# Fitting a Minibinder to the Protease Prp

The target is the ribosomal processing cysteine protease Prp from a Clostridiaceae bacterium. The binder is a 94-residue minibinder.

Target sequence: MIEVRVSKWGGVCSLVVEGHAGAAPKGRDIVCAAASALVYALDGTLRAFGAVVEGGLSPGRAVIRCGDNDRVRTAFLVAAVGFAQLQASYPQFVRASFEGLSC

Starting binder sequence: SPSSFELTATLRVPRRPGMEEKAEVFVRTLIRTFAERLGLSEEEVERLLGVTIREDEEYIYIIFVLRLDPEDPKHRQLVALFLILVSQEDGLAQ

Modelled complex:
Amino acid sequence: MIEVRVSKWGGVCSLVVEGHAGAAPKGRDIVCAAASALVYALDGTLRAFGAVVEGGLSPGRAVIRCGDNDRVRTAFLVAAVGFAQLQASYPQFVRASFEGLSC
Amino acid sequence: SPSSFELTATLRVPRRPGMEEKAEVFVRTLIRTFAERLGLSEEEVERLLGVTIREDEEYIYIIFVLRLDPEDPKHRQLVALFLILVSQEDGLAQ
């Protein structure tokens, strides 16, 4: 199971992704690959904005925190939509929750 | 339903005079917009979208639970609309 939390409060946007889907053998798990792609796209986009990005990316755990502004909130919304749609396609492997999406 | 999935989103807004009423207006507006975009009645949307309002000393929490059939392609497209509408509240953040 991949557990995802997307939150926004106190002027900080956060993404936490933990676990493994277990949808296929290692190297062929398309659910884990999709989750990783969303994490790397968010991280790369925020850094390309020149934003200060906190947290860490490691196997089975990703944390991304960033001070919000219009661009940062939009980037996090794209990631949130991506994980929600991934859950819709693979509800047995992905669970996502969203908190404080309004500023 | 055994084939459905649930998407949960929570808004947390500061508790201040008039905010409960603004929260109610926001929820009604979201349901109406969702119904218009889906070509459904508001009653049908209310069967898809559960709303619970809670509060503590500092905050009002609006908890949305969207129930979708993952086999319905139209429902998957609505996940994005739902998150966009919940995230773009104009009056609750004031």

The site poses a mixed chemical problem. One target helix offers small, greasy residues (A80, V81, A84, A88) interrupted by polar Q85 and Q87. Beside it, a target strand running from A96 to G100 exposes backbone that can pair with another strand, along with greasy F98 and acidic E99. The chain then ends in a loop, L101 to C103, and W9 lies nearby. A binder must cover grease, satisfy polar groups and keep its strand paired, all at once.

The starting binder answers with strand 1, which pairs with the target strand, and helix 3, which lies against the target helix. Helix 4 reaches the final loop. All structures and binding effects described here were computed; none was measured in a laboratory.

Each candidate below changed the running best, the strongest design up to that point. The edits and the old contacts come first, leaving room for a guess before the outcome.

## 1. A9F and V86S

A9, in binder strand 1, made only slight contact with target F98. V86, in helix 3, rested against target L101. The edits put a large aromatic ring at the first position and a small polar group at the second.

The pair scored below the starting design, which remained the running best. The model did not settle on a placement for either new side chain, so the contacts cannot explain the drop. Serine does offer less greasy surface to L101, which may have contributed.

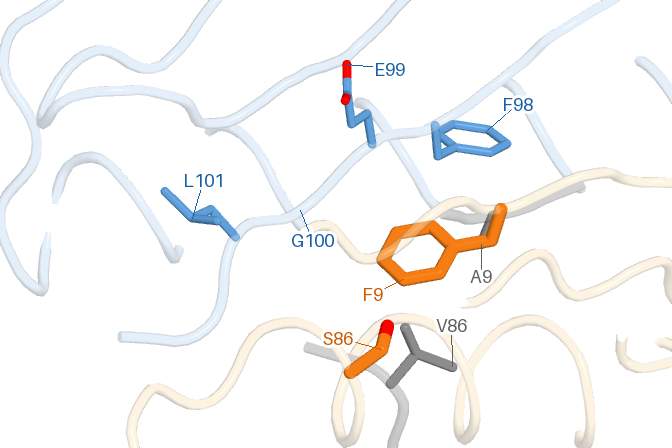
Close-up of A9F and V86S near target F98, E99, G100 and L101, with old side chains in gray, new ones in orange and target residues in blue. Dashes in these pictures mark polar contacts in a single prediction; the text goes by what most predictions agree on, which may be fewer bonds.

## 2. F5Y, A9F and S87Q

F5, at the start of strand 1, packed against target Q87, A88 and P91. A9 again touched F98 lightly, and S87 in helix 3 grazed L77 and L101. F5Y added a hydroxyl, A9F a ring and S87Q a longer polar chain.

Computed binding went down, and the starting design was kept. The new side chains had no reliable modelled positions, so the loss cannot be assigned to any one of the three.

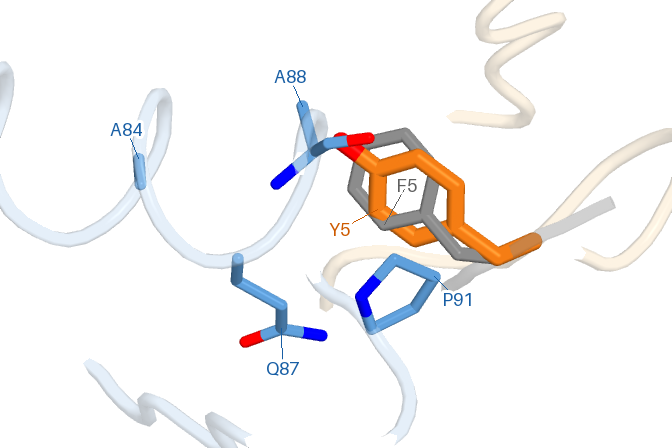
Close-up of F5Y near target A84, Q87, A88 and P91.

## 3. A80T

A80 sits in helix 3, where it made slight contact with target V81 and Q85. Threonine is a little larger and carries a hydroxyl.

This edit is predicted to strengthen binding, and A80T became the running best. T80 packed against V81 and formed a hydrogen bond with Q85. The likely reason is that threonine has both a methyl for the greasy neighbor and a hydroxyl for the polar one.

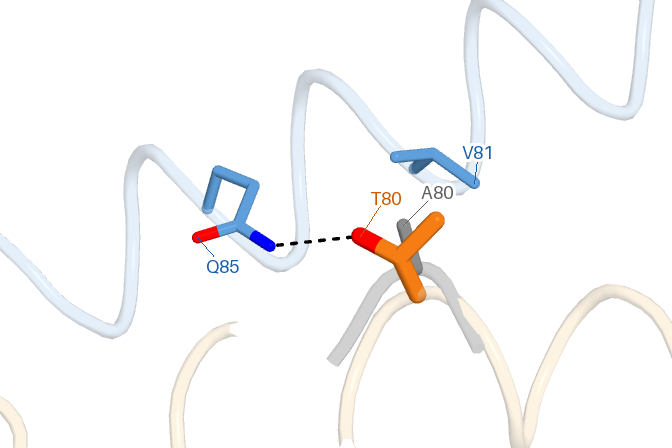
Close-up of A80T near target V81 and Q85.

## 4. E6P, L83A and I84L

E6 in strand 1 used its backbone to hydrogen-bond with target Q87. In helix 3, L83 packed on V81 and F98, and I84 packed on L77. The edits brought in proline, a smaller side chain and a reshaped one, respectively.

The trio is predicted to bind worse than the running best, which stayed in place. P6 kept only slight contact with Q87 and A96, although F5 picked up a backbone bond to Q87. A83 lost F98, while L84 gained V81. Proline's lack of a backbone N–H and alanine's small size may both have hurt, but the edits were not separated.

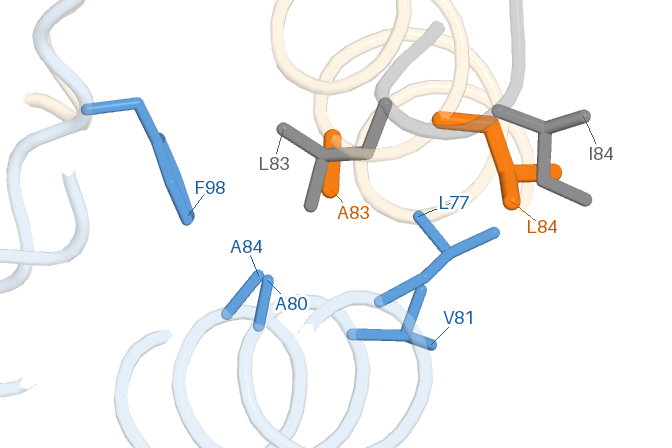
Close-up of L83A and I84L near target L77, A80, V81, A84 and F98.

## 5. Y59F, L83I and E89N

Y59 in strand 3 packed against target W9. L83 in helix 3 covered V81 and F98. E89, in helix 4, had no steady contact with the target. The edits removed a hydroxyl, rearranged a greasy side chain and replaced a charge with a neutral amide.

Together they scored above the running best and were carried forward. I83 now touched A80, V81, A84 and F98, N89 lightly met K8 and C103, and F59 lost its steady contact with W9. The broader greasy contact at 83 is a plausible contributor, though the gain belongs to the set.

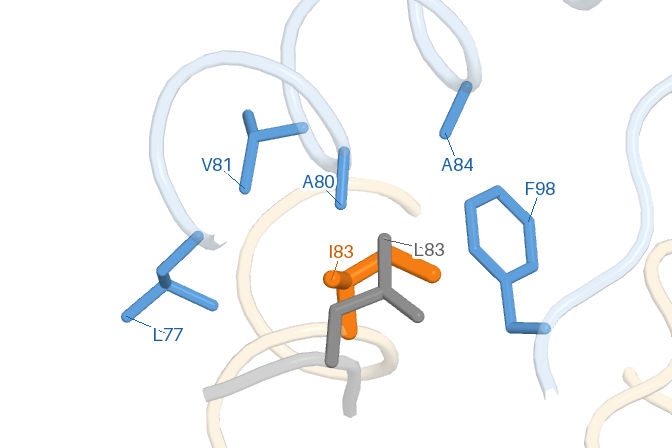
Close-up of L83I near target L77, A80, V81, A84 and F98.

## 6. V79I and I83A

Both positions lie in helix 3. V79 packed on target A84 and Q85, and I83 on A80, V81, A84 and F98. One edit enlarged a greasy side chain while the other cut one back.

Computed binding fell, so the running best was retained. I79 held A84 but not Q85, and A83 kept only F98. Alanine probably left too little greasy surface to cover the target helix, though V79I may also have played a part.

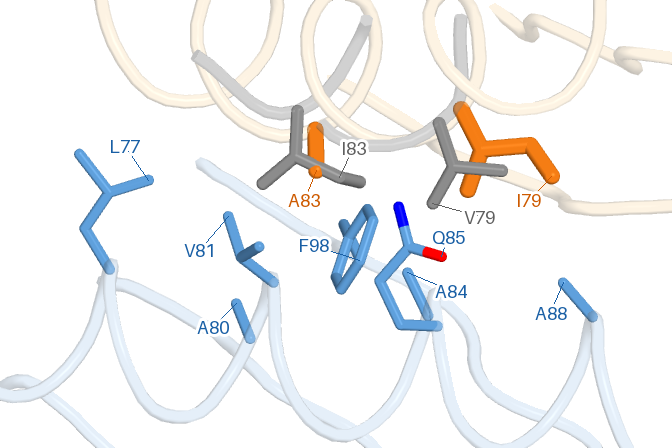
Close-up of V79I and I83A near target L77, A80, V81, A84, Q85, A88 and F98.

## 7. R12D

R12, in strand 1, laid its long side chain against target W9. Aspartate is shorter and reverses the charge.

The single edit is predicted to weaken binding, and it was not kept. D12 lost W9 and had only slight contact with G100. Its short side chain probably could not replace arginine's coverage of the tryptophan.

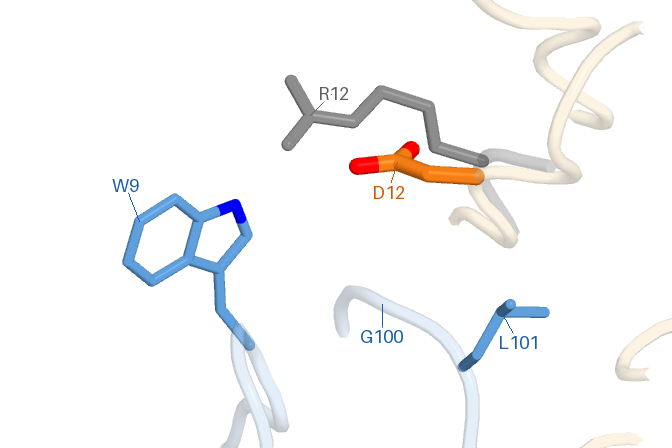
Close-up of R12D near target W9, G100 and L101.

## 8. E6D and L92N

E6 in strand 1 now touched target Q87 only lightly, and L92 in helix 4 had no steady target contact. E6D shortened an acidic side chain, and L92N replaced grease with an amide.

This candidate scored below the running best, which did not change. The contacts at both positions were essentially unaltered, so they do not explain the result.

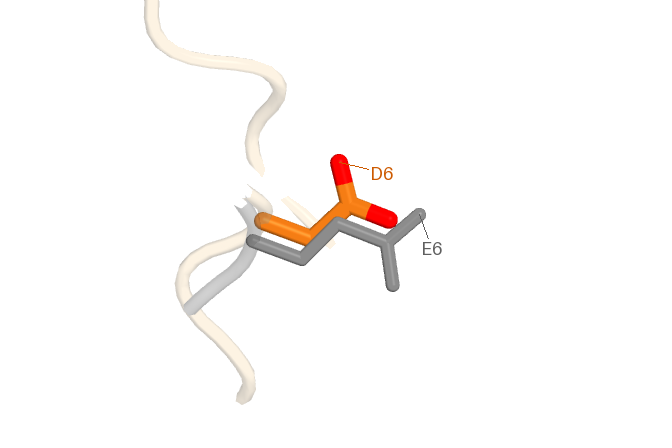
Close-up of E6D, with no target residue close enough to be drawn.

## 9. L78M

L78 sits in helix 3 without steady contact with the target. Methionine is also greasy, but more flexible.

The edit is predicted to bind better, and L78M joined the running best. M78 did not touch the target steadily either, so the modelled contacts leave the gain unexplained.

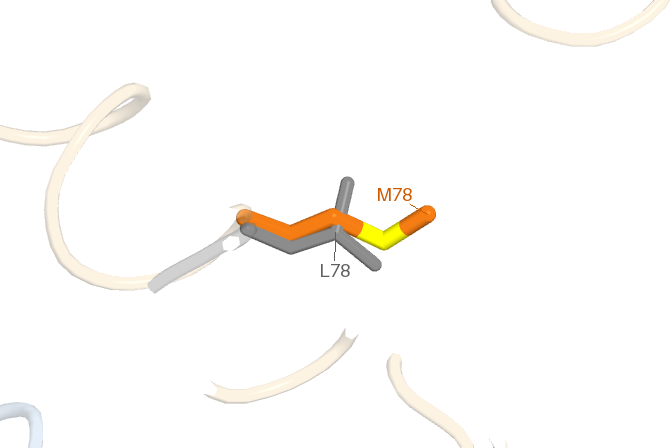
Close-up of L78M, with no target residue close enough to be drawn.

## 10. L7Y and T10R

Both edits fall in strand 1. L7 packed on target A84, while T10 paired through its backbone with F98 and G100. The changes introduced an aromatic ring with a hydroxyl and a long, positively charged side chain.

Computed binding went up, and both edits were carried forward. Y7 spread over A84, A96, S97 and F98. R10 preserved the backbone pairing and added a salt bridge to E99. Wider aromatic contact and opposite charges offer plausible reasons, but this pair cannot show which mattered more.

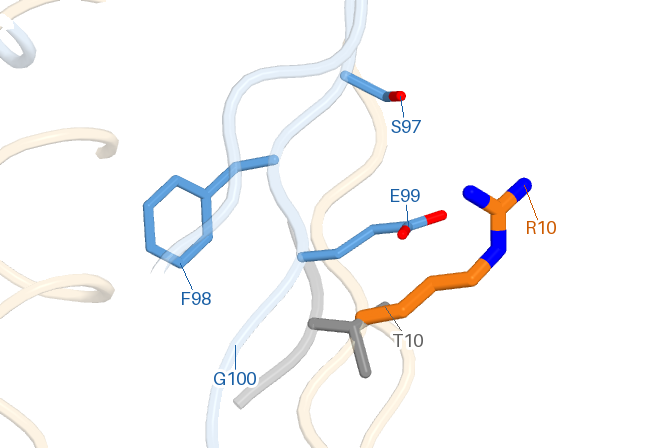
Close-up of T10R near target S97, F98, E99 and G100.

## 11. R76Y

R76, in helix 3, bonded to target Q85 through both its backbone and its side chain. It also hydrogen-bonded with S89 and packed on A88. Tyrosine is aromatic and uncharged.

This candidate is predicted to bind much worse, so R76 stayed. Y76 still bonded to S89 and packed on Q85, but the hydrogen bonds to Q85 were gone. Their loss is the likeliest cause.

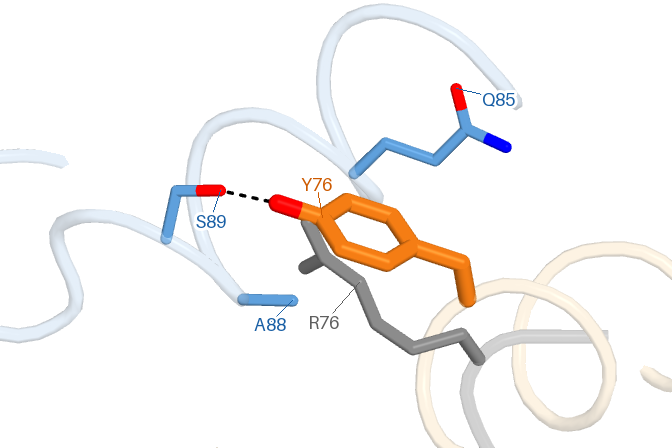
Close-up of R76Y near target Q85, A88 and S89.

## 12. I84V

I84 in helix 3 had no steady target contact in the running best. Valine is one carbon smaller and equally greasy.

The prediction barely moved, and the edit was not adopted. V84 lightly touched target L77, while S87 elsewhere lost its contact with F98. So small a change in a greasy side chain fits so small an effect.

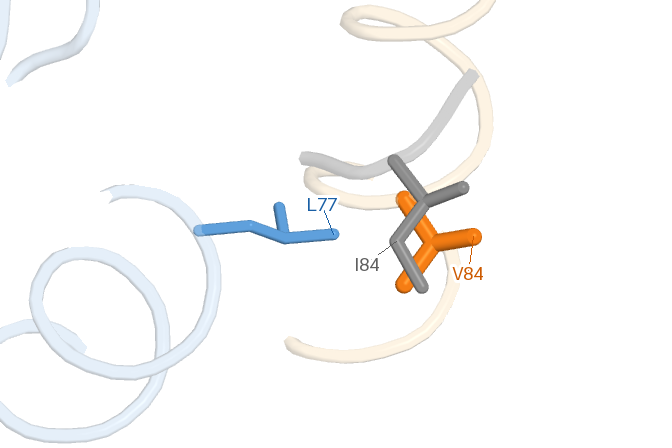
Close-up of I84V near target L77.

## 13. V13G

V13, near the end of strand 1, packed on target L101. Glycine removes the side chain entirely.

Computed binding dropped sharply, and V13 was kept. G13 only grazed S102, and neighboring R12 lost its backbone pairing with G100. Losing the greasy side chain, perhaps along with glycine's extra flexibility, probably disturbed this end of the strand.

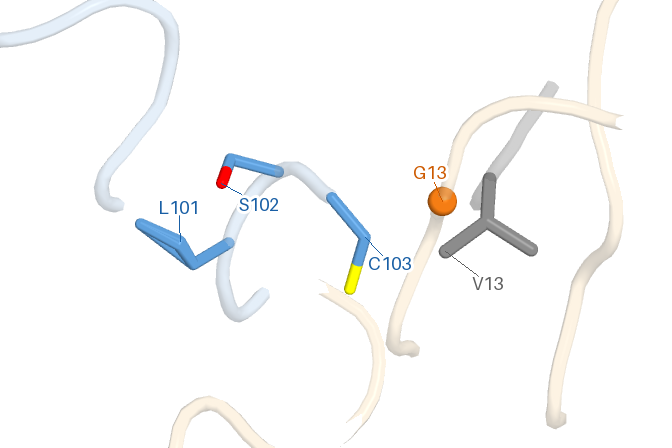
Close-up of V13G near target L101, S102 and C103.

## 14. L11E and L92E

L11 in strand 1 packed on target F98 and G100, and L92 in helix 4 packed on L101. Both edits replaced grease with negative charge.

The double edit scored far below the running best and was dropped. E11 formed hydrogen bonds with L101 and S102, but E92 lost its steady contact and the whole binder shifted in the model. The new polar bonds evidently did not compensate; placing charge where greasy side chains had packed is the probable problem, with the two shares unknown.

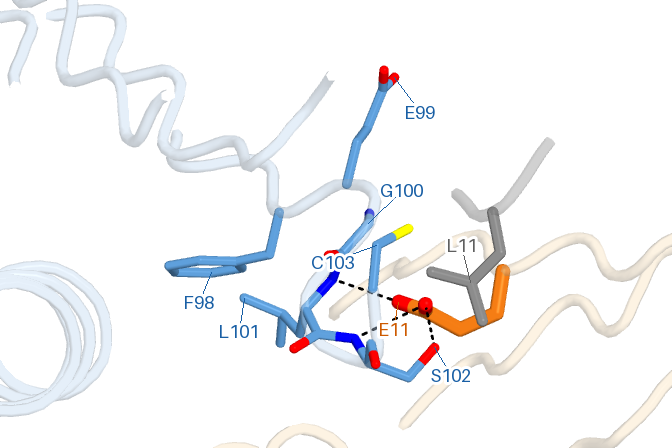
Close-up of L11E near target F98, E99, G100, L101, S102 and C103.

## 15. F5I

F5 in strand 1 still packed on target Q87, A88 and P91. Isoleucine keeps the grease but gives up the aromatic ring.

This edit is predicted to strengthen binding, and F5I entered the running best. I5 touched the same three residues. Nearby, Y7 moved off A96, S97 and F98 and onto Q87, keeping A84. A compact greasy side chain may simply suit this spot better than a flat ring.

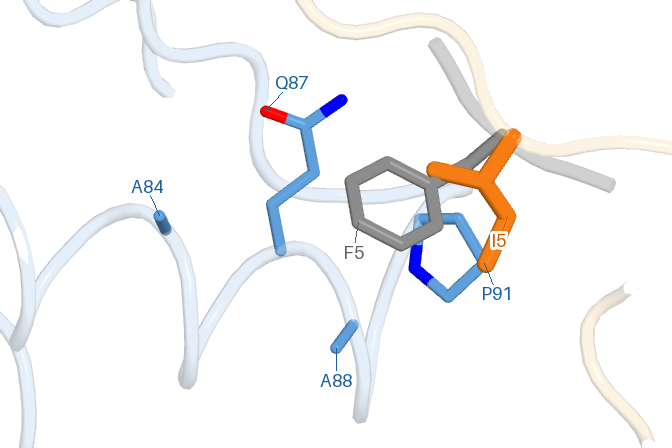
Close-up of F5I near target A84, Q87, A88 and P91.

## 16. Y7I and L11F

In strand 1, Y7 packed on target A84 and Q87, and L11 on G100. Y7I removed an aromatic ring and hydroxyl, while L11F added a ring.

The pair is predicted to bind worse, leaving the running best unchanged. I7 touched F98 instead of A84 and Q87, F11 stayed on G100, and R76 lost a side-chain bond to the backbone of Q85. Isoleucine's smaller reach may be part of the reason, but L11F was not tested alone.

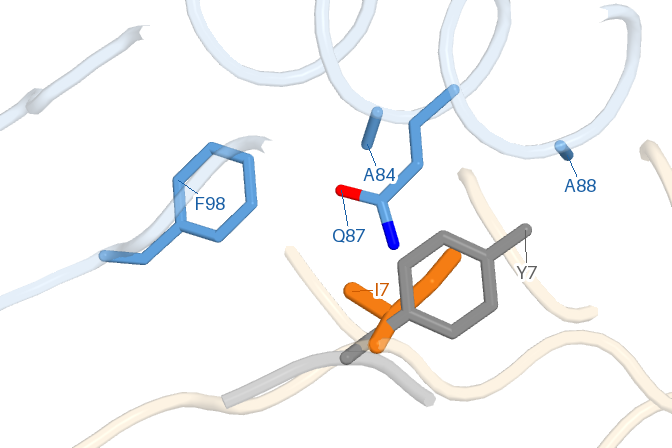
Close-up of Y7I near target A84, Q87, A88 and F98.

## 17. R76I

R76 in helix 3 held target Q85 through several hydrogen bonds, and also bonded to S89. Isoleucine is purely greasy.

Computed binding went down by a large margin, so arginine remained. I76 still packed on Q85 but made none of the hydrogen bonds. A hydrocarbon side chain cannot supply the polar contacts that arginine made here.

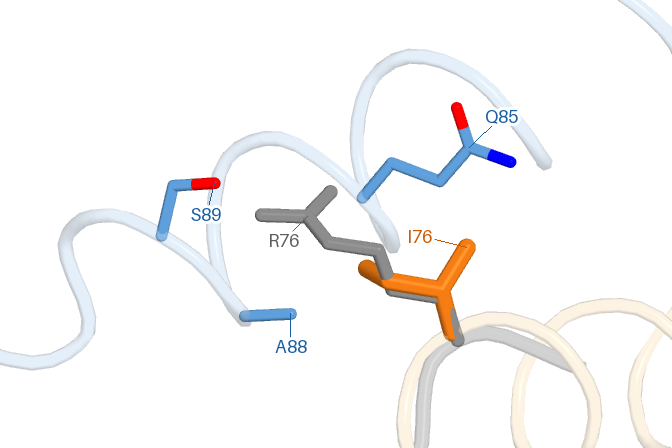
Close-up of R76I near target Q85, A88 and S89.

## 18. Y7L, V86I and N89E

Y7 in strand 1 packed on target A84 and Q87. V86 in helix 3 had no steady contact, and N89 in helix 4 packed on L101. The edits gave leucine, a larger greasy side chain and an acid.

The combination is predicted to bind much worse, and none of it was kept. L7 held the same two residues and I86 gained L101, but E89 lost L101, and R76 lost some of its hold on Q85. Charge at 89 may have suited greasy L101 poorly, yet the blame cannot be divided.

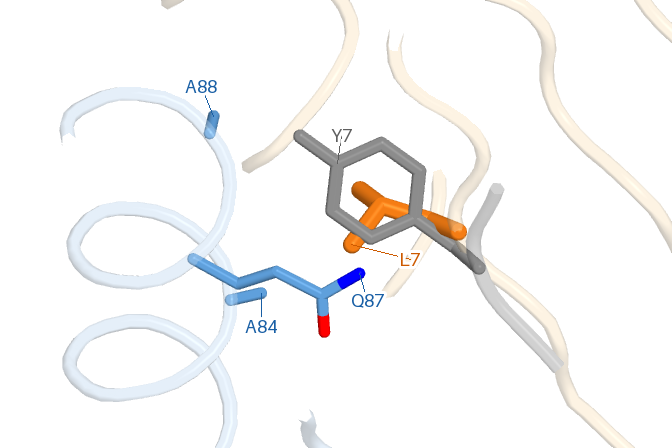
Close-up of Y7L near target A84, Q87 and A88.

## 19. R10T and A93S

R10 in strand 1 combined backbone pairing to target F98 and G100 with a salt bridge to E99. A93, in helix 4, lightly touched L101. The edits removed a charge and added a small hydroxyl.

Computed binding was about level with the running best, which was retained. T10 kept the backbone pairing but lost the salt bridge, and S93 grazed C103 instead of L101. The exposed salt bridge may add little, unless A93S masked its loss.

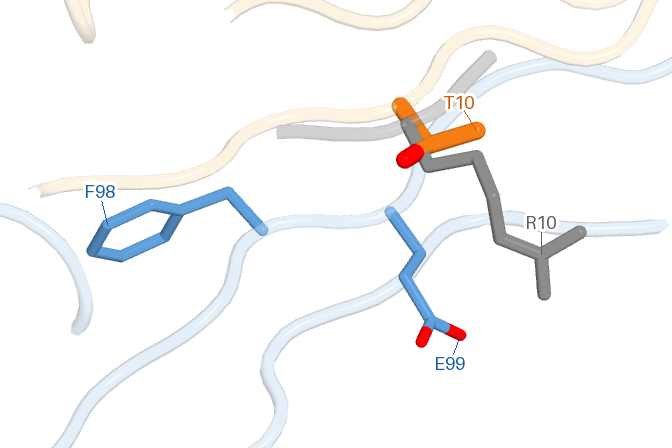
Close-up of R10T near target F98 and E99.

## The final design

The overall best was the design reached with F5I. It also carries L7Y, T10R, Y59F, L78M, A80T, L83I and E89N, and it is predicted to bind far better than the starting design.

Final binder sequence: SPSSIEYTARLRVPRRPGMEEKAEVFVRTLIRTFAERLGLSEEEVERLLGVTIREDEEFIYIIFVLRLDPEDPKHRQMVTLFIILVSQNDGLAQ

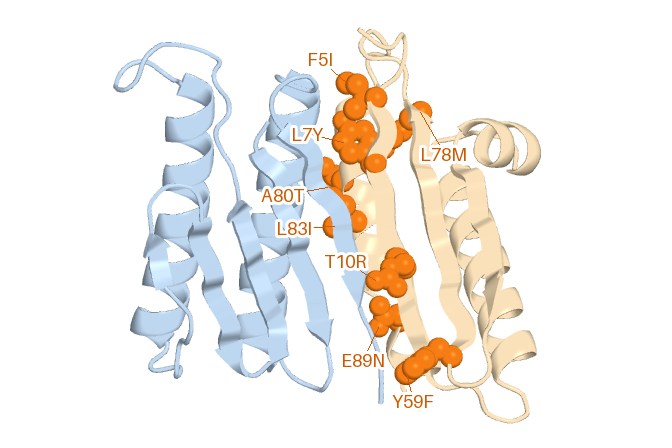
The whole final complex, with the target in pale blue, the binder in pale orange and side chains that differ from the start as orange spheres.

## What this target wants from a binder

The predictions favor a paired strand flanked by grease. In strand 1, position 5 favors compact, greasy isoleucine over phenylalanine against target Q87, A88 and P91. Position 7 appears to favor tyrosine, although every test there included other edits. Position 12 favors arginine over aspartate beside W9, and position 13 needs more than glycine near L101.

In helix 3, position 76 gives the clearest lesson: keep the arginine. Both tyrosine and isoleucine lost its hydrogen bonds to Q85, with large predicted losses. Threonine at 80 suits V81 and Q85 together. A full-sized greasy side chain seems best at 83, since both candidates with alanine there fell, though never with alanine alone.

The predictions also advise against acids at 11 and 92 together, and give reason for caution about phenylalanine at 9, which appeared only in weaker combinations. Arginine at 10 looks acceptable rather than essential. Finally, L78M is a reminder that a predicted gain can arise without any visible new contact.